# Shaping a nanobody to the surface of CbpM

A surface that mixes greasy side chains with charged ones poses a chemical problem: a binder must cover the former without stripping the latter of water or hydrogen-bond partners. The site on CbpM, a chaperone modulatory protein from Gammaproteobacteria, was such a surface, formed by helices and loops.

Target sequence: MTEHYFKLSLTDICVAVRLPEAVFVELVQHDIVRPLGAEPAQWVFDTSMLAIAQRAARLHRDLELDWAAVAIVEKLIEQREQLQSENQLLRQQLDRFLDESRNF

Starting nanobody: QVQLQESGGGLVQAGGSLRLSCAASGSIFKILIMGWYRQAPGKEREFVAGIINNDYRNYADSVKGRFTISRDNDTVYLQMNSLKPEDTAVYYCAAAVQRSPYGDRVNEYWGQGTQVTVSS

Backbone model:
Amino acid sequence: MTEHYFKLSLTDICVAVRLPEAVFVELVQHDIVRPLGAEPAQWVFDTSMLAIAQRAARLHRDLELDWAAVAIVEKLIEQREQLQSENQLLRQQLDRFLDESRNF
Amino acid sequence: QVQLQESGGGLVQAGGSLRLSCAASGSIFKILIMGWYRQAPGKEREFVAGIINNDYRNYADSVKGRFTISRDNDTVYLQMNSLKPEDTAVYYCAAAVQRSPYGDRVNEYWGQGTQVTVSS
Repeated sequence: MTEHYFKLSLTDICVAVRLPEAVFVELVQHDIVRPLGAEPAQWVFDTSMLAIAQRAARLHRDLELDWAAVAIVEKLIEQREQLQSENQLLRQQLDRFLDESRNF
Repeated sequence: QVQLQESGGGLVQAGGSLRLSCAASGSIFKILIMGWYRQAPGKEREFVAGIINNDYRNYADSVKGRFTISRDNDTVYLQMNSLKPEDTAVYYCAAAVQRSPYGDRVNEYWGQGTQVTVSS
């Protein structure tokens, strides 16, 4: 698993995506981003959440989707990416198997 | 495919100054964050300074007022003034990089480090 070295406070990530803290709290409430920590003052974000928040803000602003709809879209994107990663791994394993059987 | 190369480290007397540089190269669409970490012998790596989107700067309390981070394109700088022996460490450049405008992937990269030694 990739380790994330940059640790961002709520203020840091709000600056990065240029969103008010109140709007960013909605991103967390709708499970669009999932920081560590129990309360906003303790939240710790990583850089993957920065990219997700930037996209979520674009979807909300540009497509006029409410946050509930944005959350559905973000979930579907996450699921598609997981399936693509699994497909790539399985194809790589199959290719190695076929190459090995040809060498026998 | 993204490389970070530090330079500017060395030996300096207490009270002196050094300027570290770090250039990023490779397959880069956008660098979202650049920053500096340091690790003294026997200690954990610690945050020194970071810059988000070329304009938001954050510093560890131990270096505020003495160190200044700045960025020009894909190169980050750390101006270190009023250096103290406790600043002695290997300084690592780090960057959070978006390699494509498509998707949400941001990868983090490290340089190999540059030694800074502050003598009494």

All structures and binding changes here came from computation, not experiment. Residues are numbered sequentially along each chain, without an antibody numbering scheme. Each candidate was compared with the parent sequence, the best design up to that point, and all mutations were in the nanobody.

## Candidate 1

Y56H, in CDR2, came out ahead in the prediction and was carried forward. Like tyrosine, the smaller histidine hydrogen-bonded to target Asp12 and lay against Asp12 and Val15. Elsewhere, nanobody Asn53 gained a hydrogen bond to the target's Val15 backbone, and the Tyr102 backbone gained one to target Arg58, while two salt bridges disappeared. The benefit may have come from this resettling.

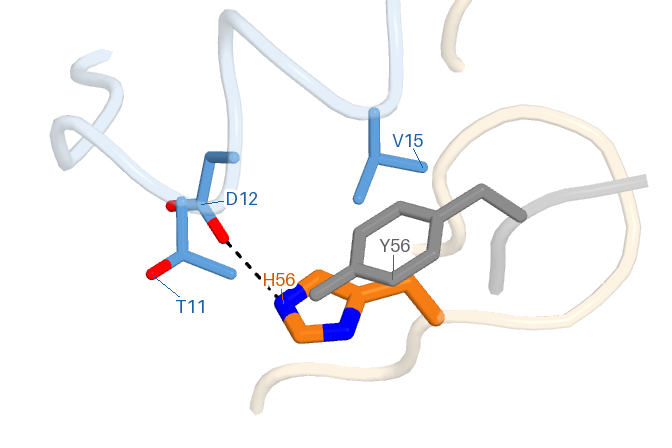
Y56H beside target Thr11, Asp12 and Val15, with the old side chain gray, the new one orange and target residues blue. These views use one predicted model apiece and draw its polar contacts as dashes; the discussion ignores those that don't recur across predictions.

## Candidate 2

G35N with D104Y produced a large predicted loss. Gly35 in CDR1 had grazed target Phe6, and Asp104 in CDR3 had grazed target Ala51. No reliable binding arrangement emerged, so crowding by either larger residue remained conjecture.

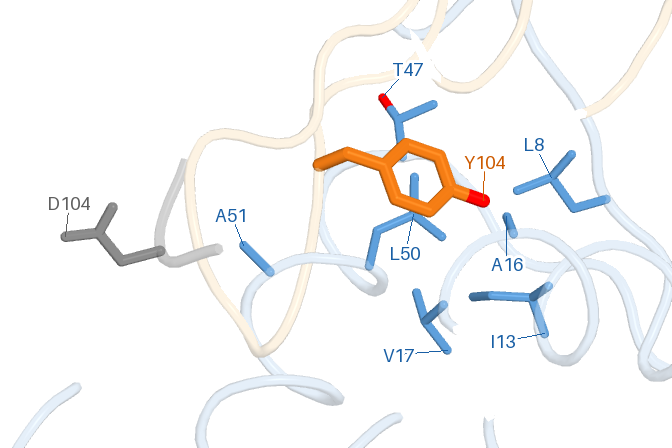
D104Y overlaid on the parent's pose, near target Thr47, Leu50 and Ala51.

## Candidate 3

G103P and D104G, both in CDR3, left predicted affinity about level and were not kept. Proline rested against target Gln54, Arg55 and Arg58, while position 104 still only brushed Ala51. Losing the Tyr102 hydrogen bond to target Arg58 may have offset the added packing.

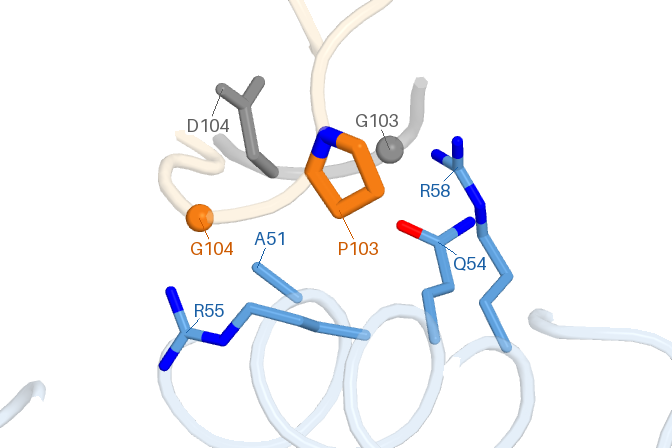
G103P and D104G with target Ala51, Gln54, Arg55 and Arg58.

## Candidate 4

With L32I, I52L, D55E and D104Y, predicted affinity decreased sharply. Ile32 and Tyr104 gained packing on target Leu50 and Arg55, respectively, and position 55 stayed out of steady contact. In CDR2, however, Ile52 had covered target Asp12, Val15 and Ala16, whereas leucine scarcely reached the first two. Both hydrogen bonds gained in candidate 1 also vanished.

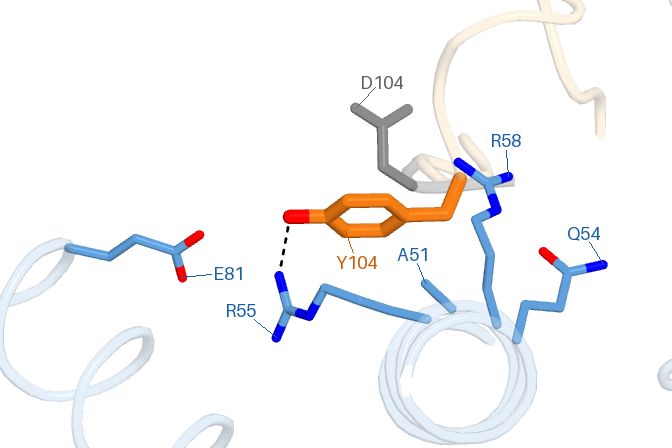
D104Y near target Ala51, Gln54, Arg55 and Arg58.

## Candidate 5

L32F, G35E, G103Y and V106T made the nanobody far less likely to bind, by the model. No trustworthy complex was obtained. A charge beside target Phe6, or a polar threonine where Val106 had met target Leu50, could have been costly, but neither was isolated.

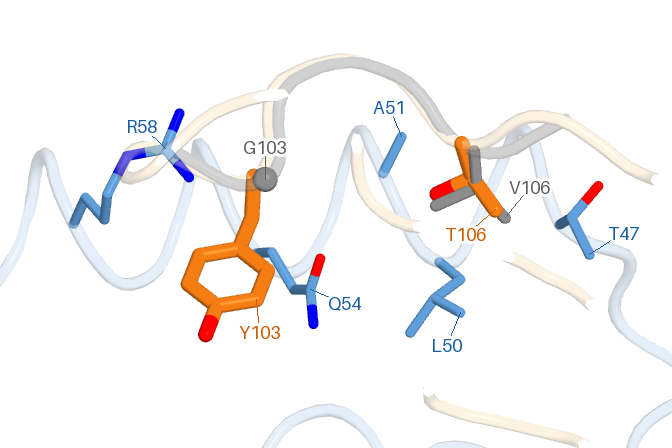
V106T and G103Y with target Leu50, Ala51, Gln54 and Arg58.

## Candidate 6

I52L with R105Y fell far behind in the prediction. Tyr105, in CDR3, found no steady partner. Leucine again failed to reproduce the packing of Ile52, only skimming target Leu8 and Ala16, and His56 lost its packing on target Asp12. Leucine branches farther from the backbone than isoleucine, which may have fitted this helix poorly.

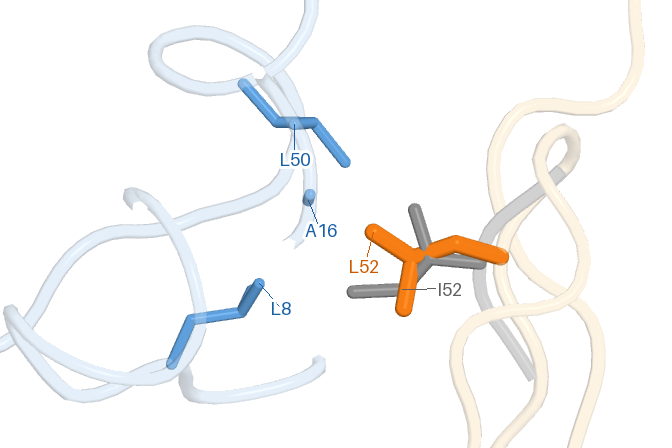
I52L near target Leu8, Ala16 and Leu50, with the parent overlaid on the new pose.

## Candidate 7

For N53W with G103V, the predicted loss was large. Asn53 had hydrogen-bonded to the target's Val15 backbone, and Gly103 had sat lightly against the helix bearing target Gln54. Both replacements added bulk, but without a credible pose the cause stayed unresolved.

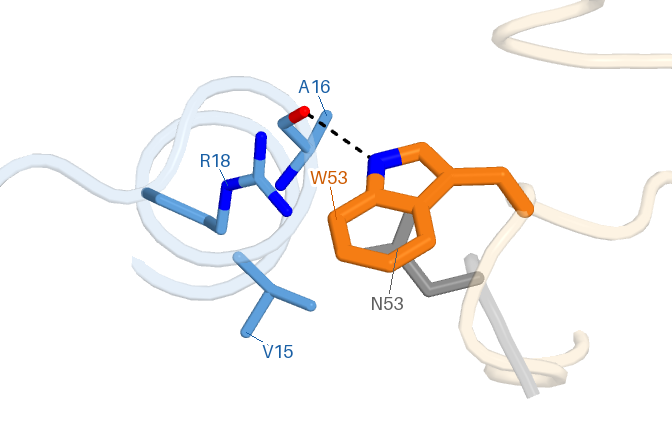
N53W beside target Val15, Ala16 and Arg18.

## Candidate 8

I33G and A94D together lowered predicted affinity steeply. Ile33 in CDR1 had covered target Phe6 and Leu8, and Ala94 in CDR3 had also met Phe6. No dependable pose resulted, plausibly because one mutation removed nonpolar surface while the other put a charge against an aromatic ring.

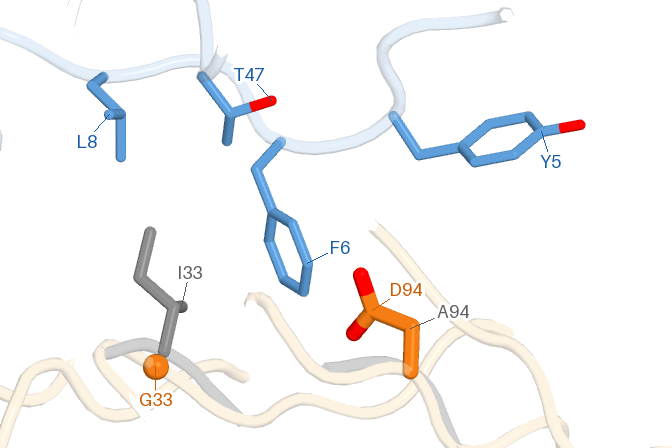
I33G and A94D overlaid on the parent's pose, near target Phe6 and Leu8.

## Candidate 9

R105I with V106I gave a predicted gain, and both entered the parent sequence. Position 105 still only grazed target Ala51, but Ile106 extended valine's contact with target Leu50 to include Ala51. Better coverage of this nonpolar patch probably helped, although the mutations were not separated. Nanobody Gly103 and Trp110 gained hydrogen bonds to target Gln54 and Tyr5, respectively, while Tyr102 and Glu108 each lost one.

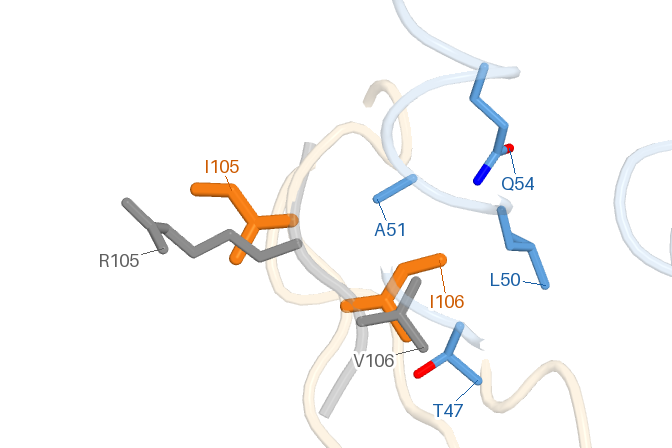
V106I and R105I with target Thr47, Leu50, Ala51 and Gln54.

## Candidate 10

A94Q, A95P, E108Y and Y109G, all in CDR3, came out far behind in the prediction. Both alanines had lain by target Phe6. Glu108 had nestled along target His4, Tyr5 and Phe6, hydrogen-bonding to the Tyr5 backbone and to Thr47. Disrupting this network might explain why no convincing complex was found.

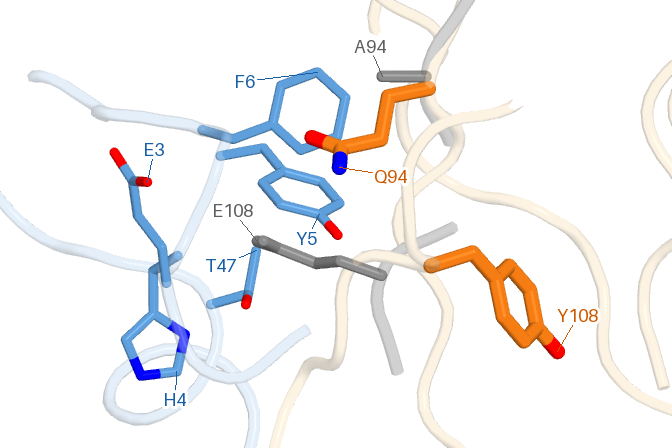
E108Y and A94Q overlaid on the parent's pose, near target His4, Tyr5, Phe6 and Thr47.

## Candidate 11

L32K with Y102R made no appreciable difference to predicted binding, and the parent sequence stood. Lys32, in CDR1, kept leucine's contact with target Leu50 and added hydrogen bonds to Gln54 and the Ala16 backbone. Arg102 gained a backbone hydrogen bond to target Arg58 but brought two positive charges together, perhaps cancelling the benefit.

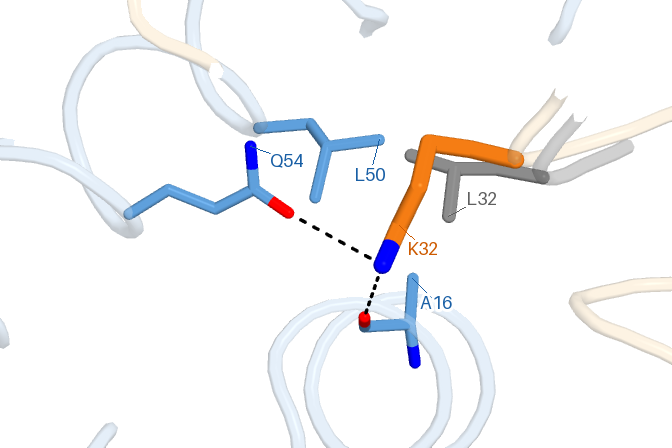
L32K with target Ala16, Leu50 and Gln54.

## Candidate 12

Predicted affinity dropped greatly with I33V and I52L. The two isoleucines had spanned target Phe6, Leu8, Asp12, Val15 and Ala16, and their replacements yielded no reliable pose. Even conservative swaps apparently disturbed this fit, though their shares were unknown.

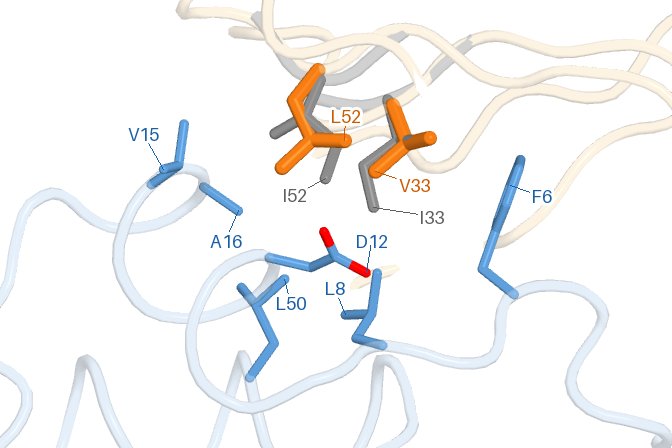
I52L and I33V overlaid on the parent's pose, near target Phe6, Leu8, Val15 and Ala16.

## Candidate 13

L32Y alone brought a predicted loss. Leucine had lain on target Leu50, whereas tyrosine also reached Ala16 and hydrogen-bonded to Gln54. These richer contacts did not explain the decline.

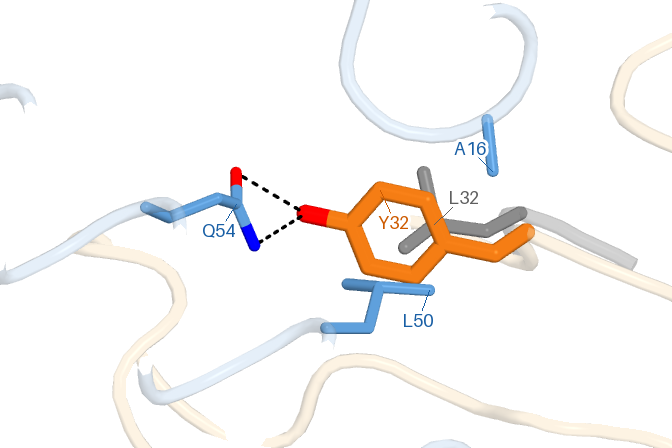
L32Y with target Ala16, Leu50 and Gln54.

## Candidate 14

I52V alone was less likely to bind, by the model. Valine retained isoleucine's contacts with target Asp12, Val15 and Ala16, and His56 newly touched target Thr11. One carbon smaller, valine may have filled the space less snugly in this parent.

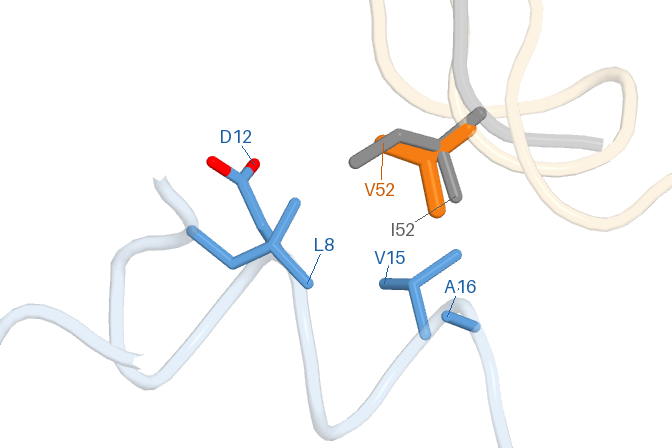
I52V with target Leu8, Asp12, Val15 and Ala16.

## Candidate 15

I33V, N53F, A95L and D104G came out behind in the prediction. The nanobody shifted on the target. Phe53 traded a hydrogen bond to the target's Val15 backbone for packing on Ala16, Leu50 and Gln54. Val33 lost target Leu8, Gly104 gave up aspartate's contact with target Arg55, and Leu95 remained marginal. The new packing apparently did not compensate.

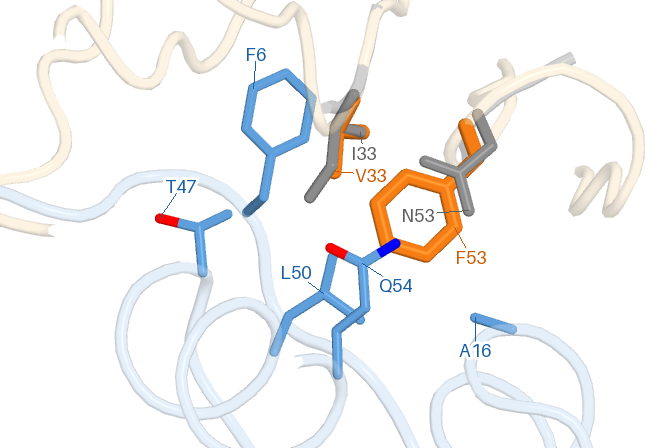
N53F and I33V near target Phe6, Ala16, Leu50 and Gln54, with the parent overlaid on the new pose.

## Candidate 16

With K30R, L32Y, I52V and D104I, predicted affinity increased, and all four were kept. Arg30, in CDR1, added a hydrogen bond to the target's Ala16 backbone while staying near the like-charged Arg18. Tyr32 covered target Ala16, Leu50 and Gln54, and Val52 held Val15 and Ala16. Where Asp104 had met target Arg55, isoleucine also reached Ala51, Gln54 and Arg58, presumably exploiting their nonpolar portions.

L32Y and I52V had each been unfavorable alone. Either Arg30 and Ile104 outweighed their cost, or the mutations fitted better together.

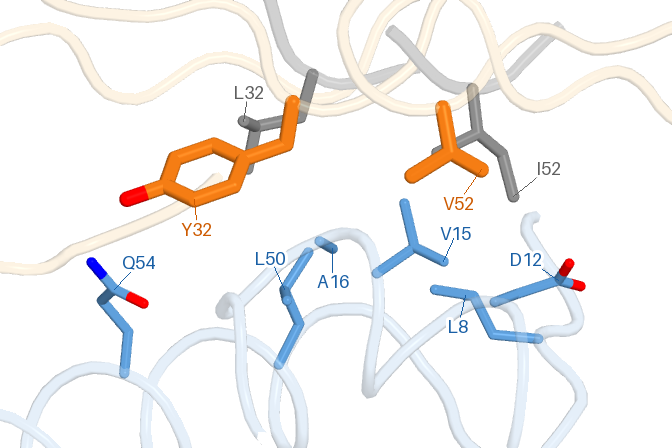
I52V and L32Y with target Val15, Ala16, Leu50 and Gln54.

## What the predictions favor

Candidate 16 was the best overall, far ahead of the starting nanobody in the prediction, although its modelled interface was only moderately certain.

Final sequence: QVQLQESGGGLVQAGGSLRLSCAASGSIFRIYIMGWYRQAPGKEREFVAGIVNNDHRNYADSVKGRFTISRDNDTVYLQMNSLKPEDTAVYYCAAAVQRSPYGIIINEYWGQGTQVTVSS

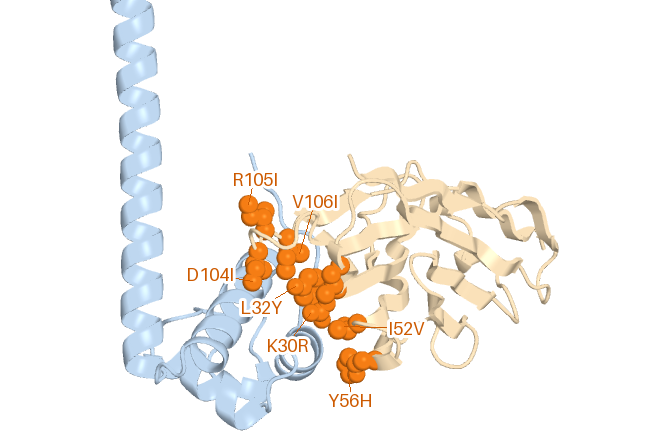
The final complex, with the target pale blue, the nanobody pale orange and side chains changed from the start as orange spheres.

The predictions favored nonpolar cover for target Phe6 and Leu8, with nanobody Ile33 on both and Tyr37, Ala94 and Ala96 around Phe6. They also favored branched hydrocarbon side chains, Ile104 and Ile106, along the target helix from Leu50 to Arg58, accompanied by Tyr32. Position 52 suited a β-branched residue against target Val15 and Ala16: isoleucine, or valine in the final combination.

Polar anchors completed the interface. Nanobody His56 and Asn58 hydrogen-bonded to target Asp12, Arg30 and Asn53 to the backbone at Ala16 and Val15, and Glu108 to Thr47 and the backbone at Tyr5 and Phe6. The starting salt bridges appeared dispensable.

The predictions argued against leucine at 52, larger polar residues at 35 or 94, smaller residues at 33, and bulky aromatics at 53, though each was tested only alongside other mutations.